# Side-chain replacements in a nanobody against a Stenotrophomonas GNAT protein

The surface this nanobody covers on its target, a GNAT family protein from Stenotrophomonas, spans a helix, the strands beside it and the adjoining loops. It mixes hydrophobic side chains with polar groups and exposed backbone. All structures and effects on binding described here were computed, and however believable, none was measured.

Target sequence: MQRSQLQYDNDRLLLGTFDADGILLDQLNVRLDCAHARSAELHWLHTVGCAQQRQLQATLRALCPFLFEQVGLRRVYSMLAPDASAQIVDTLHSIGFKQEGVLRDHHLDEAGWQDRQLYALTAPAWLQRQSAEN

Starting nanobody: QVQLQESGGGLVQAGGSLRLSCAASGSTSGIATMGWYRQAPGKQRELLASILRTGYAPYADSVKDRFTISRDNAKNTVYLQINSLKPEDTAVYYCNSYYFTSDFEYTGYWGQGTQVTVSS

The predicted pose of the binder on its target:
């Protein structure tokens, strides 16, 4: 059975998923911007393999209510590299994230500078979606 | 299980101040965040401020220049300093705490609330 842990470090929330042997499978970092901005960035880190879409979706479905409704964030966003899996993009869309733009020359890889795609979800959009799904 | 005990409410004249307190007891080691809400008659409950164990503390826009949230981790107590009070601040003020559990769920606990009444 996989286990999940939530840790706090200054401006970050770290959510890790581990297998039965204690090996880290996935890590989601939530980097909190300054408190006045009421926003946070999501970073996915895959240490052993790719996250399963169901597991990522379950994590975001639990995390978004906490961030928007308990912490009181206005906006949550992610900047996806060009090699981000379709599963991540599909999961973001399923939760209600929308693409807001492209960050040119924002990611350096072996082929050089690449663009990143900016995805975001706002608190009003989250709350509106929760009302429709009820 | 977590129990929350609010105190510090009361009747105050406009322009005055109050300090609300919320003490948490029970299984408190897993508390992720604590927050203050209020509900005026005929209105929905609104989040005023929250605070993480690290001191990260966002505020609702309507109160950010008058209210200050703080916490004492040793006492598992969170405070809300409410200054420059106006009659429209009259409401029941609620404390809440949340865990974010290891099973991708979270659990919230609520206090019973403390009344703040601001007279003209």
């Amino acid at each position: 059975m996989q286990r999940s842990q939530l840790q706090y470090d200054n401006d970050r929330l770290l959510l890790g998923t581990f297998d039965a042997d204690g090996i880290l499978l996935d890590q989601l970092n939530v980097r909190l911007d300054c408190a006045h901005a009421r926003s946070a960035e999501l970073h996915w880190l895959h240490t052993v393999g790719c996250a399963q879409q169901r597991q990522l979706q379950a994590t975001l479905r639990a995390l978004c209510p906490f961030l928007f409704e308990q912490v009181g964030l206005r906006r949550v966003y992610s900047m996806l590299a060009p090699d981000a899996s379709a599963q991540i993009v599909d999961t973001l869309h399923s939760i209600g994230f929308k693409q807001e733009g492209v960050l040119r020359d924002h990611h350096l890889d072996e082929a050089g500078w690449q663009d990143r795609q900016l995805y975001a979800l706002t608190a009003p959009a989250w709350l509106q979606r929760q009302s429709a799904e009820n | 299980q977590v129990q929350l005990q609010e105190s510090g409410g009361g009747l105050v004249q406009a322009g005055g101040s109050l300090r609300l307190s919320c003490a948490a007891s029970g299984s408190t080691s897993g508390i992720a965040t604590m927050g203050w809400y209020r509900q005026a008659p005929g209105k929905q409950r609104e989040l005023l401020a929250s605070i993480l164990r690290t001191g990260y503390a966002p505020y609702a826009d309507s109160v950010k220049d008058r209210f200050t949230i703080s916490r004492d981790n040793a006492k598992n107590t969170v405070y809300l300093q409410i200054n420059s009070l106006k009659p429209e601040d009259t409401a029941v003020y609620y404390c809440n705490s949340y865990y974010f559990t290891s099973d991708f769920e979270y659990t919230g606990y609520w206090g019973q609330g403390t009344q703040v009444t601001v007279s003209s």

Residues are numbered sequentially along each chain, without an antibody numbering scheme. Each design was made from, and compared with, the best one so far, called the current lead. Replacements were always in the nanobody, and the starting sequence was the first lead.

## Design 1: Ser50 to Arg, Pro58 to Tyr, Tyr106 to Ile

In CDR2, Ser50 and Pro58 both rested against target Val71, and Ser50 also hydrogen-bonded to its backbone. Tyr106, in CDR3, had no lasting contact. Predicted binding was reduced, and the variant could not be placed reliably on the target. Two bulky side chains may have crowded Val71, although no single replacement could be blamed.

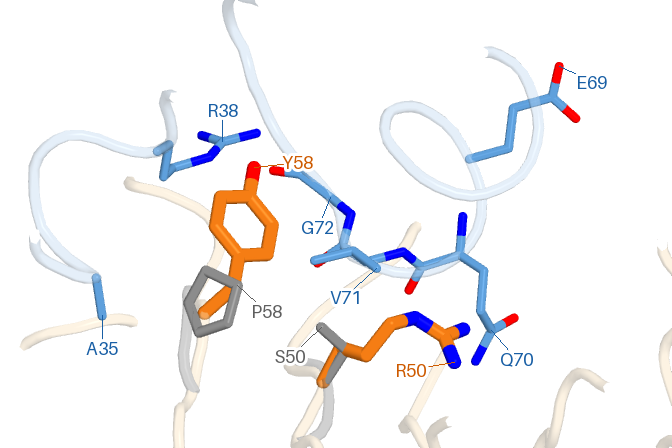
Ser50 to Arg and Pro58 to Tyr overlaid on the lead's pose near target Arg38 and Val71, with old side chains gray, new ones orange and target residues blue. In every panel, a dashed line is a polar contact in that particular model; some don't hold up in repeat predictions, and the text doesn't count them.

## Design 2: Leu52 to Arg, Tyr106 to Trp

Leu52, in CDR2, lay against target Tyr8 and Val71, while Tyr106 lacked a steady partner. The pair was predicted to impair binding, and no dependable pose emerged. Arginine may have fitted poorly in leucine's largely nonpolar surroundings, but the larger tryptophan ring could also have contributed.

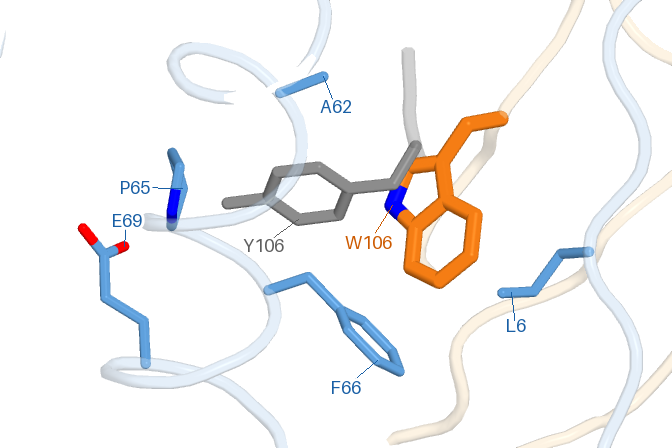
Tyr106 to Trp overlaid on the lead's pose near target Ala62, Pro65 and Phe66.

## Design 3: Phe104 to Thr

The ring of Phe104, in CDR3, contacted target Ser4, Leu15, Thr59 and Ala62. Its replacement alone was expected to reduce affinity, and the binding position became uncertain. In this lead, the ring probably supplied hydrophobic cover between strand and helix that a small, polar threonine could not.

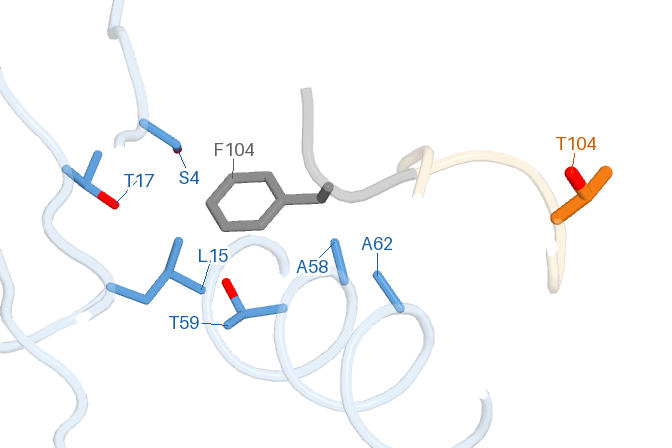
Phe104 to Thr overlaid on the lead's pose near target Ser4, Leu15, Thr59 and Ala62.

## Design 4: Met34 to Leu

Met34, in CDR1, made no sustained contact with the target. Predicted binding was essentially unchanged. Leucine made none either, so exchanging similar hydrophobic residues here probably left the binding surface alone. The starting sequence remained the lead.

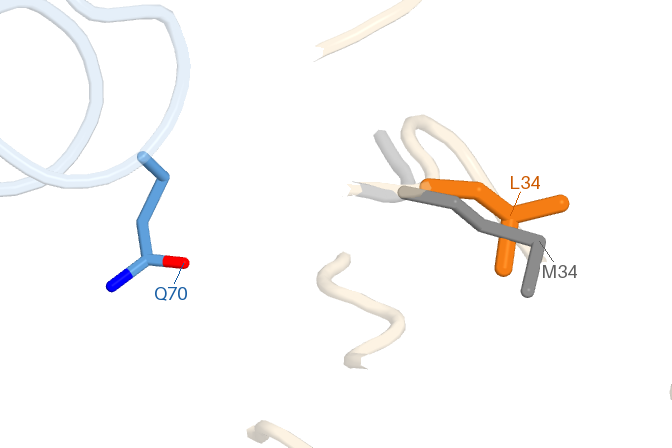
Met34 to Leu, shown with target Gln70.

## Design 5: Thr33 to Ser, Leu52 to Ile

Thr33, in CDR1, touched target Phe66, and Leu52 touched target Tyr8 and Val71. Predicted binding was weaker, with no trustworthy pose. Both replacements were conservative, but serine lacks threonine's methyl group and isoleucine branches closer to the backbone than leucine. Either could have loosened the fit.

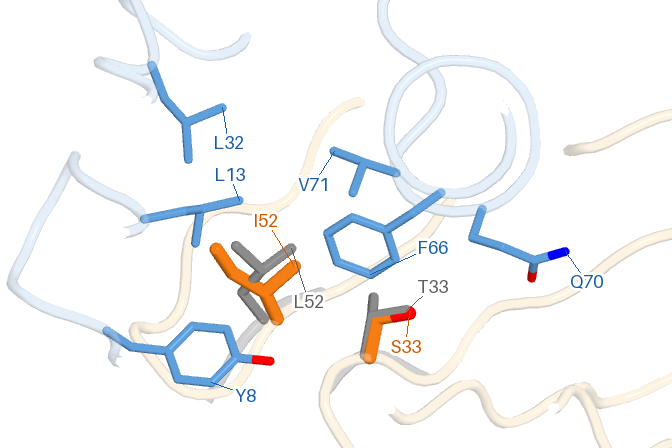
Thr33 to Ser and Leu52 to Ile near target Tyr8, Phe66 and Val71.

## Design 6: Ser50 to Thr, Pro58 to Gln, Tyr106 to Pro

Ser50 and Pro58 flanked target Val71, with the serine bonded to its backbone, and Tyr106 had no regular contact. These replacements were predicted to impair binding and left the pose unresolved. An added methyl at 50 might have disturbed the hydrogen bond, or proline might have distorted CDR3. The effects could not be separated.

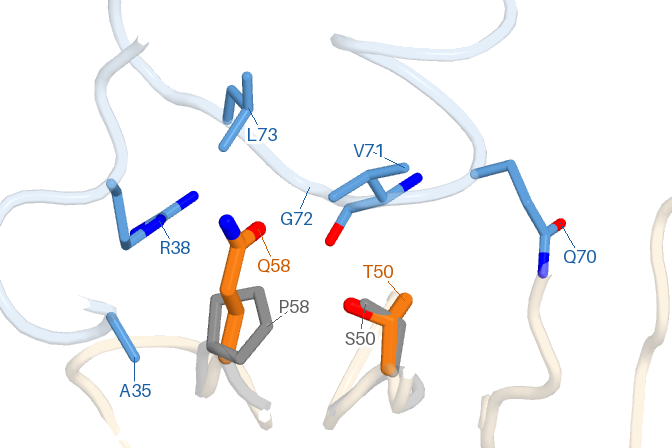
Ser50 to Thr and Pro58 to Gln overlaid on the lead's pose near target Arg38, Val71 and Gly72.

## Design 7: Ala32 to Met, Ala57 to Gly, Tyr98 to Asn

Ala32 in CDR1 met target Tyr8 and Phe66, Ala57 in CDR2 grazed target Ala35, and Tyr98 in CDR3 leaned on target Gln70. Predicted binding was reduced, and no clear arrangement was found. Losing the broad ring beside Gln70 was one possible cause, and added flexibility from glycine another.

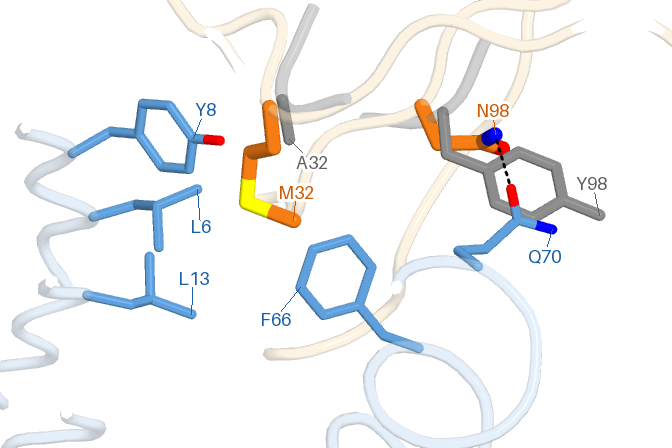
Ala32 to Met and Tyr98 to Asn near target Tyr8, Phe66 and Gln70.

## Design 8: Ala32 to Ile, Thr33 to Leu

Both CDR1 residues touched target Phe66, and Ala32 also reached target Tyr8. The pair was expected to enhance affinity and became the current lead.

Ile32 kept alanine's partners, while Leu33 extended from Phe66 to target Gln70 and Val71. Nanobody Arg53 and Thr54 gained contact with target Tyr8, the arginine adding a hydrogen bond, though Leu52 lost Tyr8 and Val71. Together, the larger aliphatic side chains probably buried the helix face more fully.

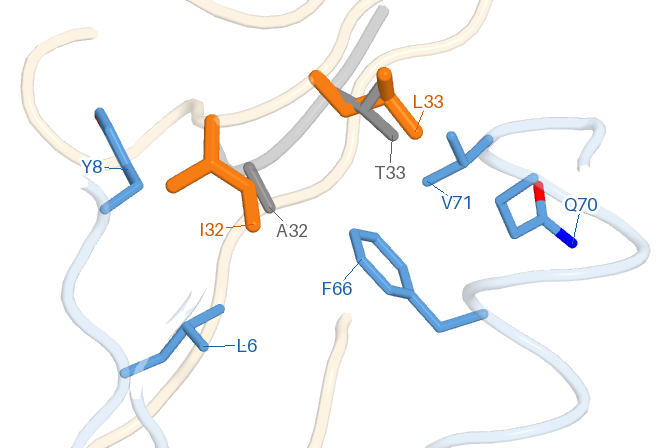
Ala32 to Ile and Thr33 to Leu near target Tyr8, Phe66, Gln70 and Val71.

## Design 9: Pro58 to Ala, Tyr98 to Glu, Ser102 to Thr

Pro58 contacted target Val71, and Tyr98 now both touched and hydrogen-bonded to target Gln70. Ser102, in CDR3, paired backbone to backbone with target Ser4. Predicted binding was much weaker, without a credible pose. Glutamate may have been a poor substitute for the ring, especially with acidic target Glu69 nearby, but all three replacements could have mattered.

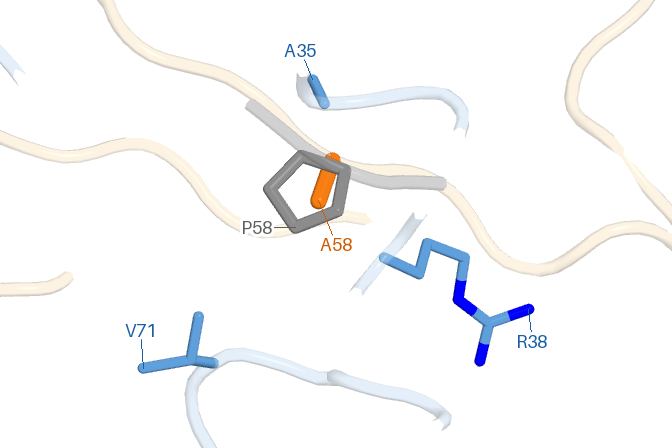
Pro58 to Ala overlaid on the lead's pose near target Ala35, Arg38 and Val71.

## Design 10: Tyr106 to Phe

In the current lead, Tyr106 only brushed target Ala62 and Pro65. Removing its hydroxyl was predicted to improve binding, and this design took over as lead.

Phe106 settled against target Ala62, Leu63 and Phe66. Elsewhere, nanobody Ile32 reached target Leu6, Phe100 reached target Ser4, and Thr54 bonded to the backbone of target Asn10. Burying a hydroxyl without a partner is costly, so the plain ring probably entered this hydrophobic patch more easily.

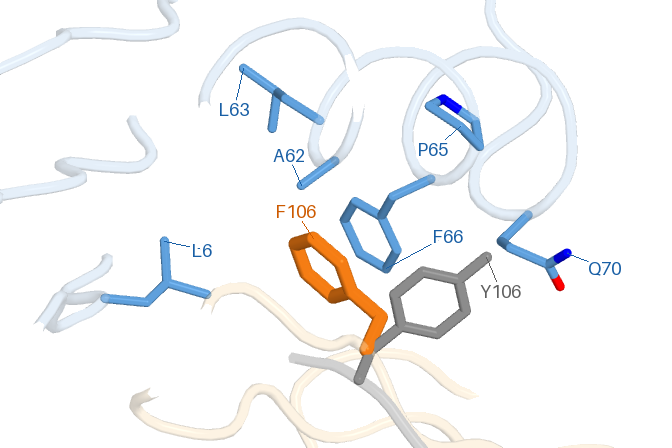
Tyr106 to Phe near target Ala62, Leu63, Pro65 and Phe66.

## Design 11: Arg53 to Ile, Pro58 to Asn, Phe104 to Gly

Arg53, in CDR2, touched and hydrogen-bonded to target Tyr8, and Pro58 sat against target Val71. Phe104 covered target Ser4, Leu15, Thr17, Thr59 and Ala62. Predicted binding was improved, and all three replacements were carried forward.

Asn58 hydrogen-bonded to target Arg38 and the backbone of Val71 and Gly72, which proline's side chain cannot do. Ile53 stayed against Tyr8 without the bond, and Gly104 made only glancing contact. Nanobody Ile32 traded target Tyr8 for Leu13, Leu52 gained target Leu13 and Leu32, and Thr54 lost target Asn10.

The new hydrogen bonds may have outweighed the lost ring. Unlike in Design 3, Phe106 also now covered the nearby helix, perhaps making Phe104 dispensable.

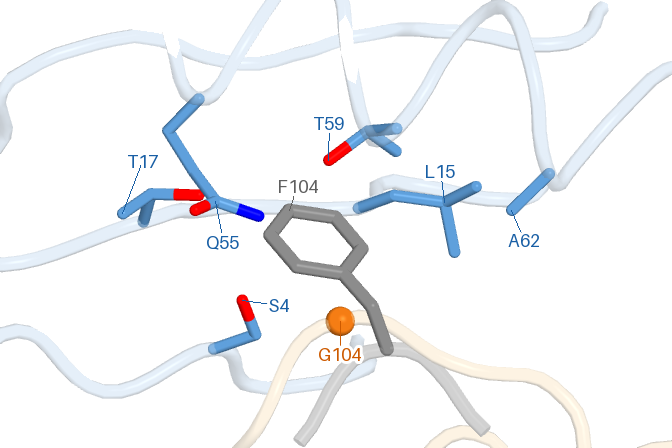
Phe104 to Gly near target Ser4, Leu15, Thr59 and Ala62.

## Design 12: Leu33 to Thr, Ile53 to Arg, Phe106 to Tyr

Leu33 spanned target Phe66, Gln70 and Val71, Ile53 touched target Tyr8, and Phe106 lay on target Ala62, Leu63 and Phe66. Restoring the starting residues was expected to reduce affinity.

The pose shifted: Thr33 kept only Phe66, Tyr106 had no steady contact, and Ser50 lost its bond to target Val71. Nanobody Arg53 and Ile32 gained hydrogen bonds to Tyr8 through backbone atoms, but these apparently did not offset the lost hydrophobic cover.

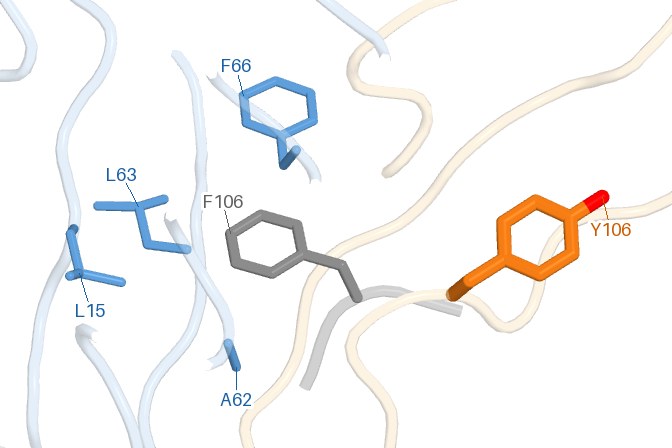
Phe106 to Tyr near target Leu15, Ala62, Leu63 and Phe66.

## Design 13: Phe100 to Ile

Phe100, in CDR3, lay across target Ser4, Gln5, Leu6 and Leu15. This single replacement was predicted to impair binding severely. Isoleucine merely skimmed Leu6 and Leu15, and nanobody Leu52 lost target Leu13. Hydrophobicity alone seemed insufficient, probably because covering these strands took a broad, flat ring.

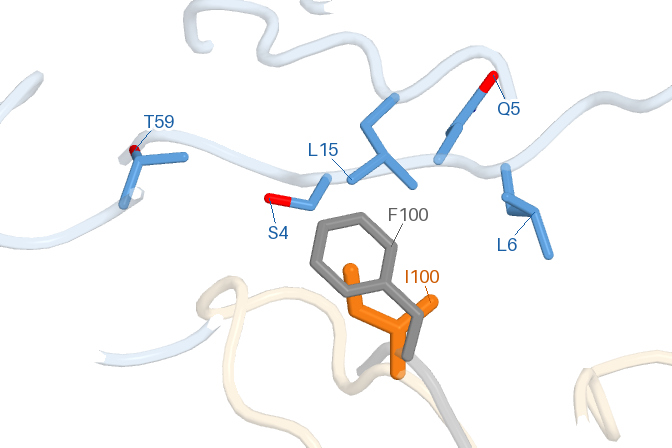
Phe100 to Ile near target Ser4, Gln5, Leu6 and Leu15.

## Design 14: Leu33 to Ser, Tyr98 to Arg, Phe106 to Tyr

All three original residues touched target Phe66. Leu33 also reached target Gln70 and Val71, Tyr98 hydrogen-bonded to Gln70, and Phe106 met target Ala62 and Leu63. Predicted binding was greatly reduced.

Ser33 and Tyr106 retained only Phe66, and Arg98 scarcely reached the helix. Nanobody Ser50 and Asn58 also lost their bonds to the target backbone. Thinning the contacts along the helix probably unsettled CDR2 as well.

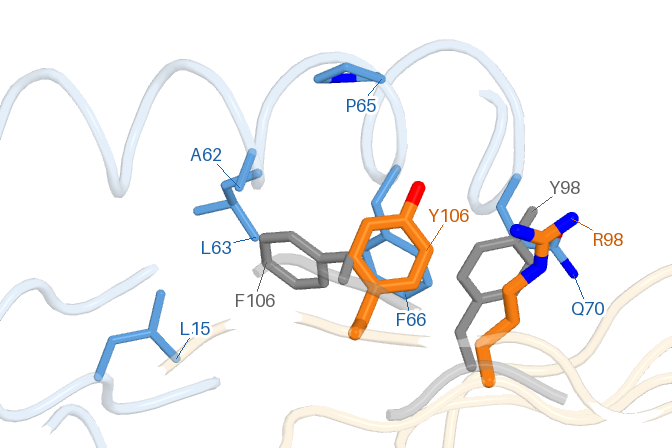
Tyr98 to Arg and Phe106 to Tyr near target Ala62, Leu63, Phe66 and Gln70.

## Design 15: Leu33 to Thr, Ser102 to Asp, Phe106 to Lys

Leu33 and Phe106 covered the target helix around Phe66, while Ser102 paired with the backbone of target Ser4. Predicted binding was far weaker, and the nanobody could not be positioned with confidence. Lysine's charge was probably unwelcome in the hydrophobic patch, though the smaller residue at 33 and the aspartate may have shared responsibility.

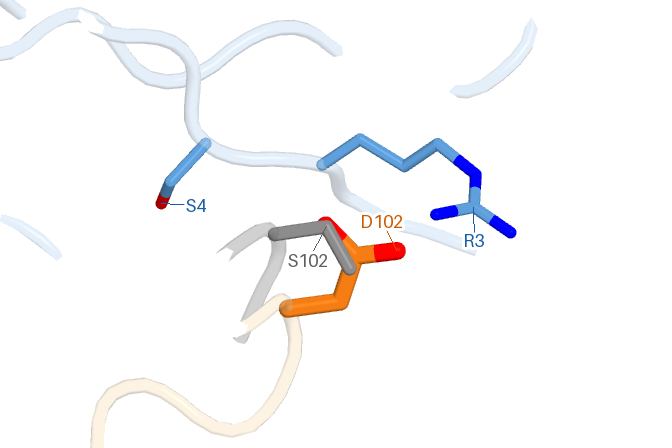
Ser102 to Asp overlaid on the lead's pose near target Arg3 and Ser4.

## Design 16: Thr54 to Asn, Ala57 to Arg, Phe100 to Tyr

Thr54, in CDR2, touched target Tyr8, Ala57 grazed target Ala35, and Phe100 covered target Ser4, Gln5, Leu6 and Leu15. The combination was expected to enhance affinity and became the lead.

Asn54 kept Tyr8 and hydrogen-bonded to the backbone of target Asp9 and Asn10. Tyr100 preserved the ring's contacts, and Arg57 remained peripheral. Nanobody Asn96 gained a bond to target Gln70 and Tyr56 reached target Val71, while Ile32 lost target Leu13. The asparagine's bonds offered the likeliest explanation, although it was never tested alone.

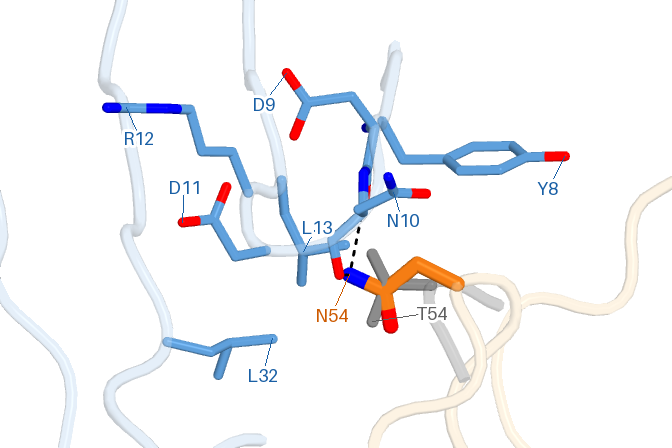
Thr54 to Asn near target Tyr8, Asp9 and Asn10.

## The best design

Design 16 was best overall, combining the replacements from Designs 8, 10, 11 and 16. Its modelled interface was well defined, and its predicted binding was much stronger than the starting nanobody's.

Final sequence: QVQLQESGGGLVQAGGSLRLSCAASGSTSGIILMGWYRQAPGKQRELLASILINGYRNYADSVKDRFTISRDNAKNTVYLQINSLKPEDTAVYYCNSYYYTSDGEFTGYWGQGTQVTVSS

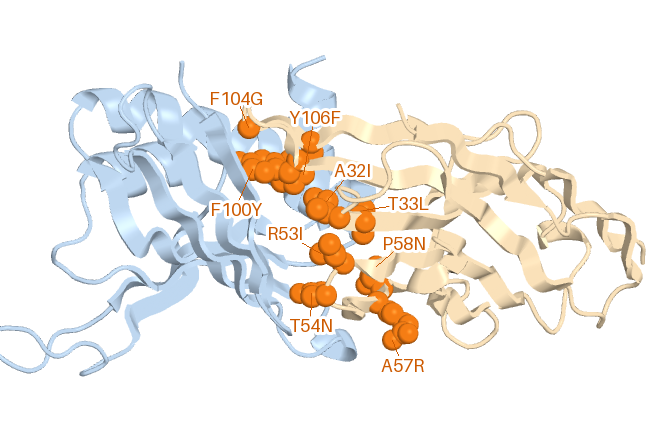
The final complex, with the target pale blue, the nanobody pale orange and side chains that differ from the start as orange spheres.

## What this target wants from a binder

The predictions favored hydrophobic cover around target Phe66, supplied by nanobody Ile32, Leu33, Leu52, Tyr98 and Phe106. At 106, phenylalanine was preferred to tyrosine. Over target Leu6 and Leu15, position 100 did best with an aromatic ring, either Phe or Tyr.

Around this core, they favored compact polar residues that bond to exposed target backbone: Ser50 to Val71, Asn58 to Val71 and Gly72, and Asn54 to Asp9 and Asn10. The best design also retained Ser102's backbone pairing with target Ser4, Tyr56's contact with target Leu32 and Leu73, framework Tyr37's bonds to target Glu69 and Gln70, and Asp61's salt bridge to target Arg38.

The clearest things to avoid were isoleucine at 100 and, in the starting background, threonine at 104. Designs with small polar residues at 33, or charges at 50, 52, 98, 102 or 106, also had weaker predicted binding, although those replacements always came with others.